The target is protein MSF1 from Onygenaceae.

Target sequence: MKVFASECIFDYSWEEVSTANWRKYCPWNSKSTHVVAVDVLSQTLNPNGISAPQWILNLFGGSSTSHVYEVSYVDPASKRVTMCSTNLTWSNVLSVRETVIYQPSQSKPASRTEFRQDAQITALCGGWQKVKNKIEELSVETFSQNATKGREGFEAVLEMSRRVFREQKEMEALQKAHQ

Starting binder: SAPVRQRLLHALRLFVIVMQLAEQYPSTPAIDAKKAKIDEMSDDLVDNSDDMSDEELLAKITAFKEEMMELVQMLQ

A model of the two together, with the target as the first chain:
Amino acid sequence: MKVFASECIFDYSWEEVSTANWRKYCPWNSKSTHVVAVDVLSQTLNPNGISAPQWILNLFGGSSTSHVYEVSYVDPASKRVTMCSTNLTWSNVLSVRETVIYQPSQSKPASRTEFRQDAQITALCGGWQKVKNKIEELSVETFSQNATKGREGFEAVLEMSRRVFREQKEMEALQKAHQ
Amino acid sequence: SAPVRQRLLHALRLFVIVMQLAEQYPSTPAIDAKKAKIDEMSDDLVDNSDDMSDEELLAKITAFKEEMMELVQMLQ
């Protein structure tokens, strides 16, 4: 098992962060994370052996799609968003369990949000201990890189949300000035 | 580089699945020889990949996946 831990501060209020977090799950958001996968295995015994399952042959094609199961908890009273996720893709070989927490920063709780992220990465294969250790090492590296991209993408959403809100207020002010 | 190391991760995950699949099939001398070669290639990648150039690592990953595909086809 290997672990990843990271934290940062967003210069956005918890209200801005919690709102943008919900918008991540809208159909127009490319980062949808709730999926149900169905595997269909067929196995035909022949005189010389058993046919290899098609899903294994498909893995050699290099899937670009990743499926995860995520549960989000929002507590407005404590101003905390907690997200817990686990991978569905490759889940028979690798377990990635992630926890993300958003809450107001201690230094500027009205305008800044603390982000905390940790993950536990465990290879689930028996045997081949050196391969298992290497899979965990490489998976932590990949997780770290994707986490950085994810934070950058989320900050872009926050910036867009703030710009849209500012533009809406400007339009409302112009409408009032004409009355 | 990060893209090449992600390809190595993919290949090593394939290795685990393919070798587990192969254990479910009756073995022949040809299948045993292929398994041994694939296992040796996995040891080389695990032990030496950090010291390889991207070009060398990519070439070895490709050969590794090709050997695994051949094993899967032999199991049919």

All structures and binding effects here come from computation, not from measurement.

## Variant 1: L8N and F15I

In the binder's first helix, L8 rests on target L138, while F15 lies against target W128 and V131. The predicted outcome of L8N and F15I is a complex about as stable as the starting one.

N8 still meets L138, and I15 keeps W128 but loses V131. Neither original side chain seems essential, and the starting binder remains the best design so far.

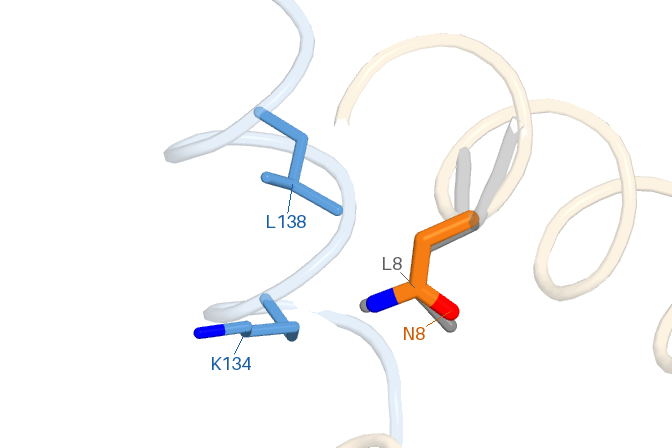
L8N beside target K134 and L138, with the old side chain in gray, the new one in orange and target residues in blue. Dashes in these pictures mark polar contacts in a single prediction; a bond that most other predictions lack is treated as absent in the text.

## Variant 2: R5F, L21W and L75W

Binder R5 forms salt bridges with target E137 and E141 and leans on L138. Binder L21 touches target I56, and L75 has no lasting contact. In silico, R5F, L21W and L75W should not appreciably alter affinity.

F5 keeps only L138, W21 spreads onto target A52 and P53, and W75 merely grazes the same loop. Added packing may offset the lost salt bridges, or neither may matter much.

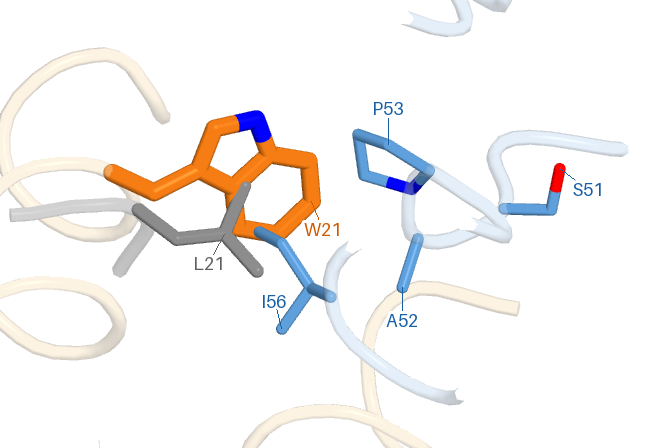
L21W with target S51, A52, P53 and I56.

## Variant 3: R13H, L21M and V46F

Binder R13 lies on target W90 and V93, and L21 on target I56. In the second helix, V46 meets target K130, V131 and K134. Introducing R13H, L21M and V46F decreases the binder's predicted affinity.

All these contacts persist, and H13 adds target I135, but binder L12 loses target V131 and F15 loses W128. The bulkier F46 may crowd that area, though its effect is not isolated.

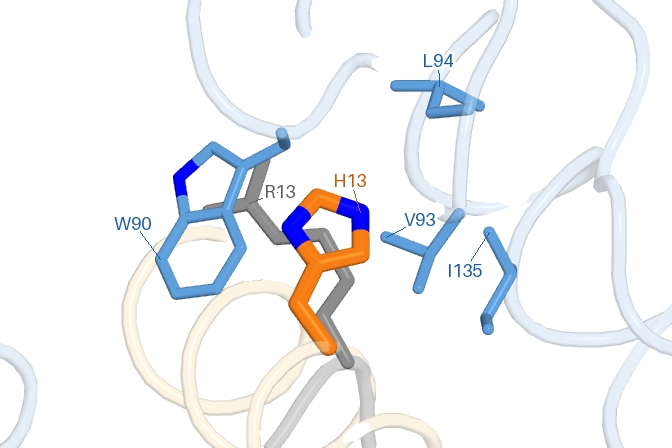
R13H with target W90, V93, L94 and I135.

## Variant 4: R13M and L21Y

Binder R13, on target W90 and V93, and L21, on target I56, are substituted again. In terms of predicted binding, R13M and L21Y make the binder superior to the best design so far.

M13 keeps the arginine's partners and adds target L94 and I135, while Y21 adds target P53. A flexible, uncharged side chain plausibly suits the greasy patch around position 13, and a ring can stack against proline. The credit cannot be divided, and both substitutions are carried forward.

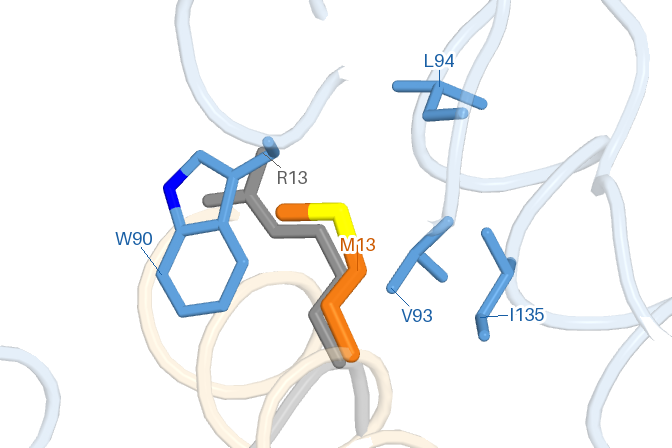
R13M with target W90, V93, L94 and I135.

## Variant 5: R5E and D47E

Binder R5 pairs with target E137 and E141, and binder D47 with target K130. It seems from the models that the R5E and D47E variant binds about as strongly as the best design so far.

E47 preserves its salt bridge, whereas E5 loses the arginine's bridges and puts a negative charge near E141. Tolerance of this reversal suggests that those charge pairs contribute little, perhaps because water competes for them.

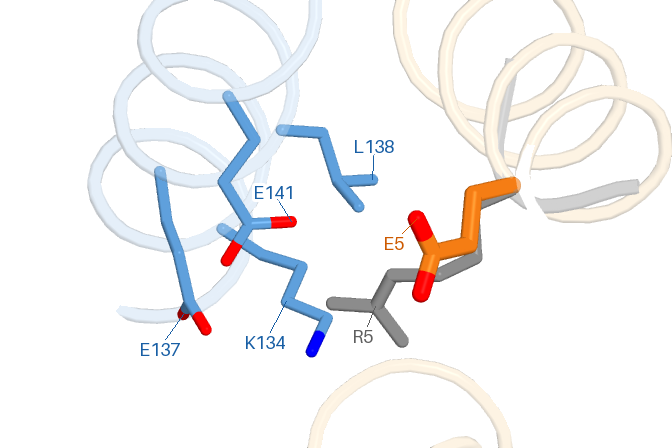
R5E with target K134, E137, L138 and E141.

## Variant 6: L9E, M13S and V72M

Binder L9 sits against target I135, L138 and S139, and M13 against W90, V93, L94 and I135. In the third helix, V72 touches target I56 and F60. Together, L9E, M13S and V72M are predicted to destabilize the complex.

E9 hydrogen-bonds to target S139 and T142 but leaves I135, S13 retains only W90, and M72 adds L57. The new hydrogen bonds probably cannot repay the lost hydrophobic packing.

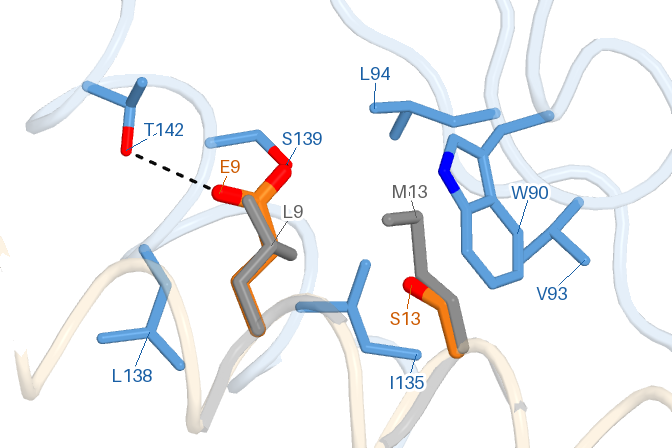
L9E and M13S with target W90, V93, L94, I135, L138, S139 and T142.

## Variant 7: Q6P and M69F

Binder Q6 just brushes target T142, and M69 rests on target L57 and F60. In silico, Q6P and M69F should leave affinity about where it is.

Both new residues keep the same partners. Proline is probably tolerated because it falls near the start of the helix, and the ring at 69 finds no additional surface.

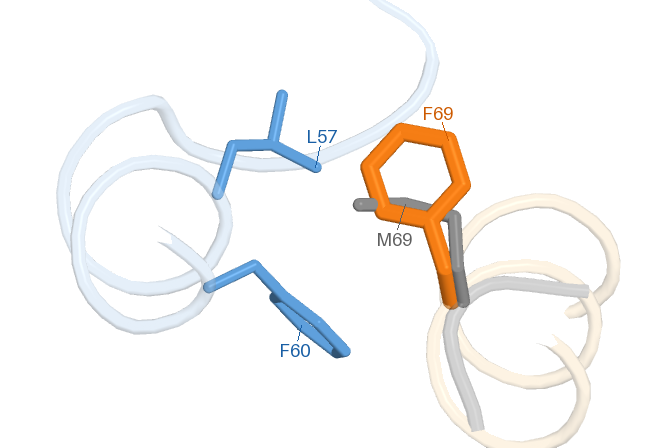
M69F with target L57 and F60.

## Variant 8: R5Y, F15L and M69F

Binder R5 bridges to target E137 and E141, F15 covers W128 and V131, and M69 meets L57 and F60. Introducing R5Y, F15L and M69F leaves predicted affinity essentially unchanged.

Y5 touches only target L138, while L15 and F69 keep their predecessors' contacts. Again, the salt bridges at position 5 look dispensable.

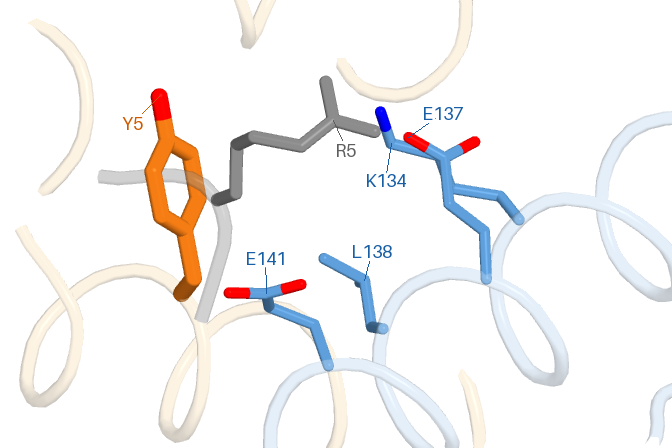
R5Y with target K134, E137, L138 and E141.

## Variant 9: M13L and M69G

Binder M13 contacts target W90, V93, L94 and I135, and M69 contacts L57 and F60. For binding the target, M13L and M69G presumably put the binder on par with the best design so far, going by the models.

L13 reaches the same residues as methionine, suggesting that this patch accepts either medium-sized hydrophobic side chain. G69 hardly touches F60, so the packing at 69 appears optional.

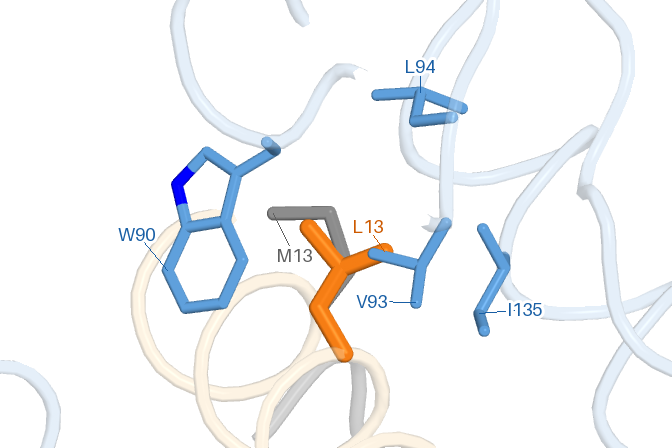
M13L with target W90, V93, L94 and I135.

## Variant 10: Q6N, K65N and V72I

Binder Q6 skims target T142, K65 hydrogen-bonds to the backbone of target F60, and V72 touches I56 and F60. The Q6N, K65N and V72I variant is expected to bind about as strongly as the best design so far.

N6 gains a hydrogen bond to T142, N65 trades its bond for packing on F60, and I72 swaps F60 for target L57. These look like roughly even exchanges.

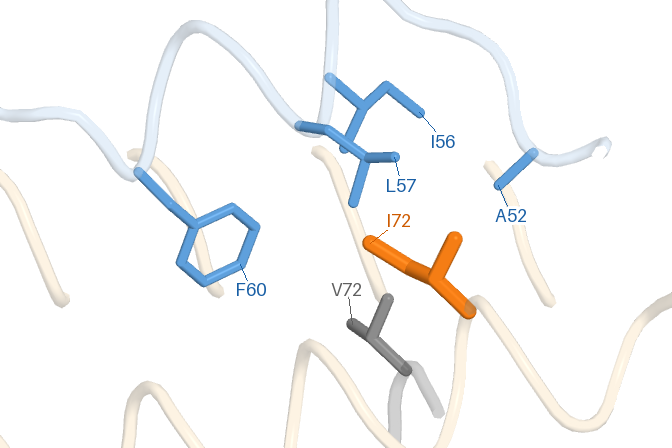
V72I with target A52, I56, L57 and F60.

## Variant 11: R7K and D39E

Binder R7 has no stable contact, and D39 only grazes target W128. The computed outcome of R7K and D39E is a complex of much the same stability.

K7 and E39 engage the target no more than their predecessors do. Swaps that preserve charge at the margins would be expected to do little.

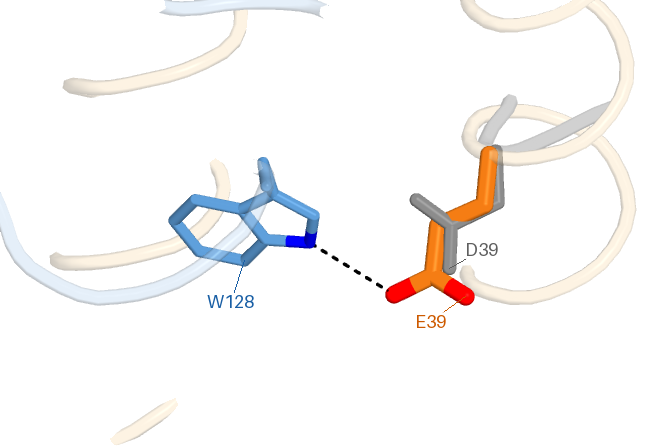
D39E with target W128.

## Variant 12: L9G, M13F and F15I

Binder L9 lies on target I135, L138 and S139, M13 on W90, V93, L94 and I135, and F15 on W128 and V131. In silico, L9G, M13F and F15I should lower affinity.

G9 barely reaches L138, F13 loses L94 and I135, and I15 keeps only W128. Since F15I was tolerated in variant 1, suspicion falls on positions 9 and 13. Glycine removes packing and favors a helix poorly, while a rigid ring may not fit where methionine does.

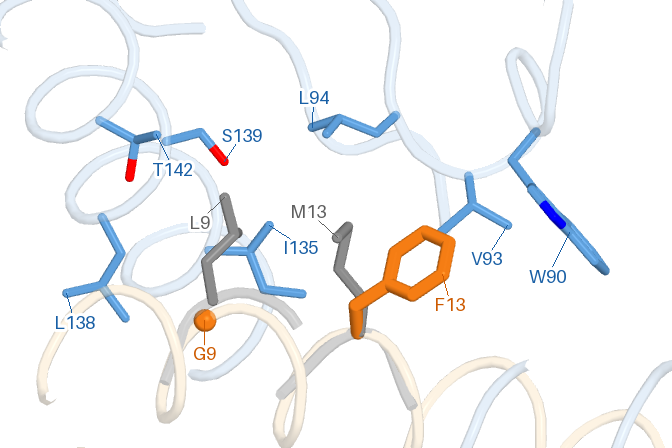
L9G and M13F with target W90, V93, L94, I135, L138, S139 and T142.

## Variant 13: L8M and H10Q

Binder L8 leans on target L138, and H10 lightly touches target W90. Introducing L8M and H10Q makes little difference to predicted affinity.

M8 keeps L138, and Q10 settles against W90. Both positions seem to flank the main hydrophobic contact, where there is room for alternatives.

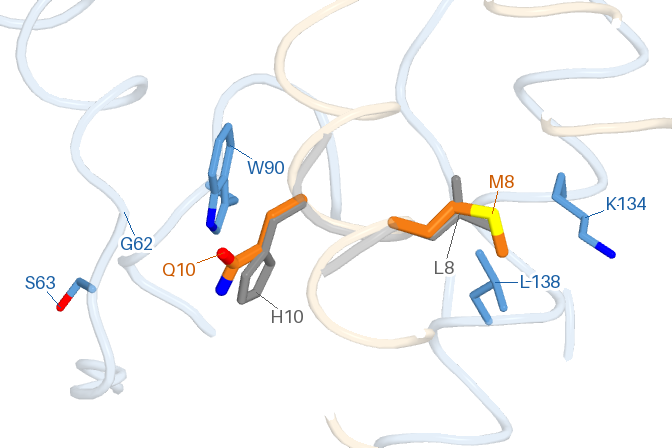
L8M and H10Q with target G62, S63, W90, K134 and L138.

## Variant 14: F15H and M69S

Binder F15 covers target W128 and V131, and M69 meets target L57 and F60. In terms of modelled binding, F15H and M69S leave the binder level with the best design so far.

H15 makes no lasting contact, and S69 keeps only F60. Evidently a residue can touch the target without contributing much.

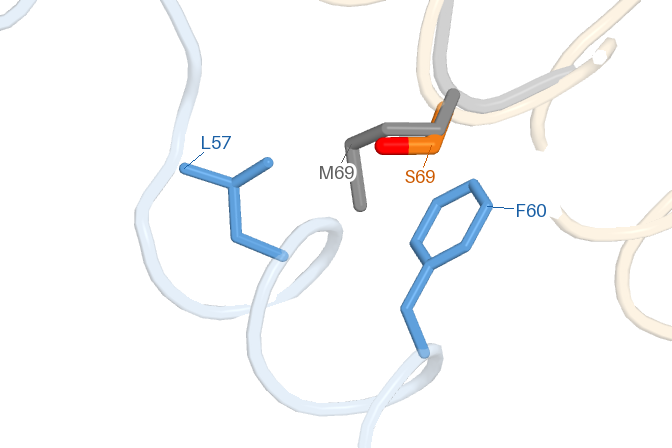
M69S with target L57 and F60.

## Variant 15: I17N, Q20N and V46A

Binder I17 nestles among target W55, I56, L59, W90 and V93. Binder Q20 rests on target W128, and V46 on K130, V131 and K134. It seems from the models that the I17N, Q20N and V46A variant binds more strongly than the best design so far.

N17 retains only L59 from that cluster but hydrogen-bonds to target N92. N20 stays on W128, and A46 keeps just K130. A well-placed polar partner for N92 may help, as may reduced bulk at 46, though the contacts do not fully explain a gain with less packing. All three substitutions are carried forward.

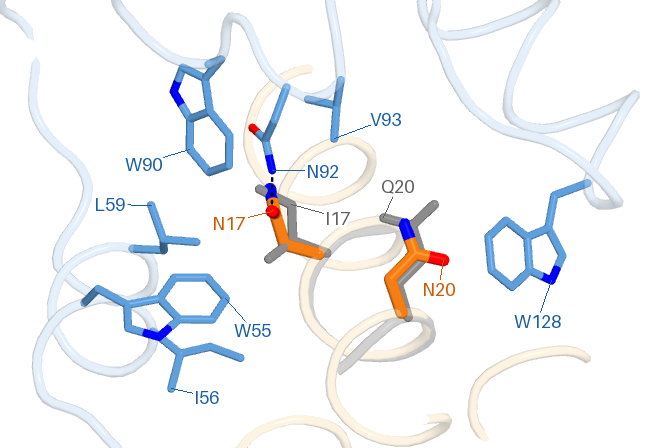
I17N and Q20N with target W55, I56, L59, W90, N92, V93 and W128.

## Variant 16: V16M, A46Q and M69I

Binder V16 touches target V93, C125 and W128, A46 touches K130, and M69 touches L57 and F60. Together, V16M, A46Q and M69I are predicted to destabilize the complex.

M16 shifts from W128 toward target V131 and I135, Q46 moves onto V131 and K134, and I69 keeps only F60. Binder L12 also loses V131. Position 69 has been forgiving, so crowding from the longer side chains at 16 and 46 is the likelier cause.

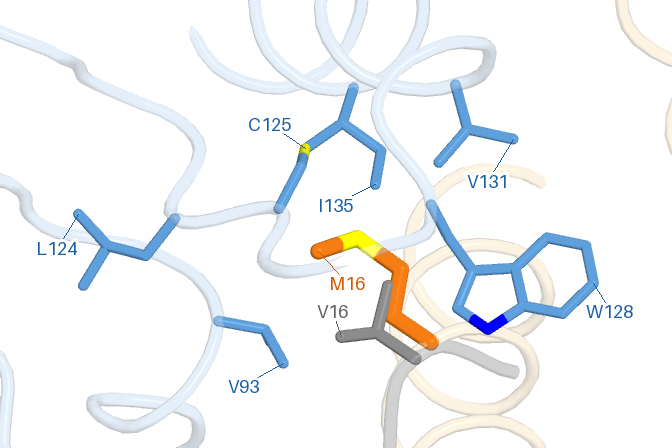
V16M with target V93, L124, C125, W128, V131 and I135.

## Variant 17: Q6D, L14R and Y21N

Binder Q6 brushes target T142 and Q145, L14 lies on L59 and F60, and Y21 covers P53, W55 and I56. In silico, Q6D, L14R and Y21N should have little effect on affinity.

D6 stays peripheral, and N21 keeps only W55. R14 lies along target L59 and W90 and hydrogen-bonds to the L59 backbone. That may compensate for lost packing, or the ring at 21 may simply be dispensable.

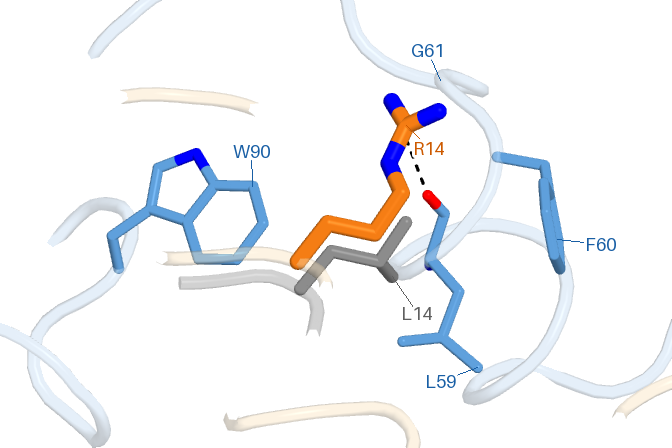
L14R with target L59, F60, G61 and W90.

## Variant 18: Y21H and D43R

Binder Y21 rests on target P53, W55 and I56, while D43 scarcely touches target K130. Introducing Y21H and D43R leaves predicted affinity about the same.

H21 keeps the tyrosine's partners, so a smaller ring appears sufficient. R43 has no persistent contact, which probably explains why its reversed charge is tolerated.

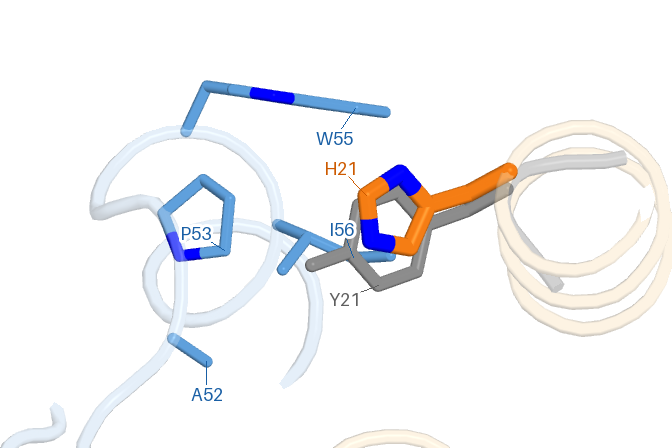
Y21H with target A52, P53, W55 and I56.

## The resulting design

The best design overall is variant 15, which carries R13M, I17N, Q20N, L21Y and V46A. It is predicted to bind far better than the starting binder, and its interface is modelled with confidence.

Final binder: SAPVRQRLLHALMLFVNVMNYAEQYPSTPAIDAKKAKIDEMSDDLADNSDDMSDEELLAKITAFKEEMMELVQMLQ

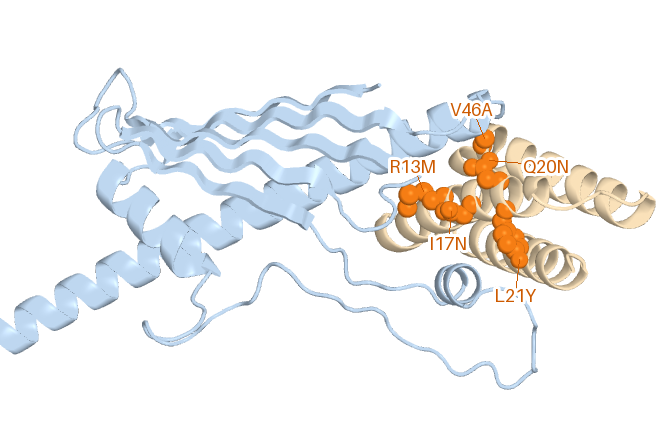
The whole final complex, with the target in pale blue, the binder in pale orange and side chains that differ from the start as orange spheres.

## What this target wants

The predictions favor a first helix that lays hydrophobic side chains across the target. Binder L9 and L12 cover the target helix around I135, V16 sits by target V93 and W128, and L14 and V18 meet target F60. At position 13, methionine or leucine reaches target W90, V93, L94 and I135.

They also favor the combination of N17, bonded to target N92, with N20 and a small A46, although these were never tested separately. Binder positions 5, 6, 8, 15, 21 and 69 accept varied side chains, and the salt bridges at position 5 appear to add little.

The models argue against changing 9 and 13 together in ways that uncover target I135, and against added bulk at 16 or 46. Each warning rests on variants with several substitutions, so it points to a region more firmly than to any single residue.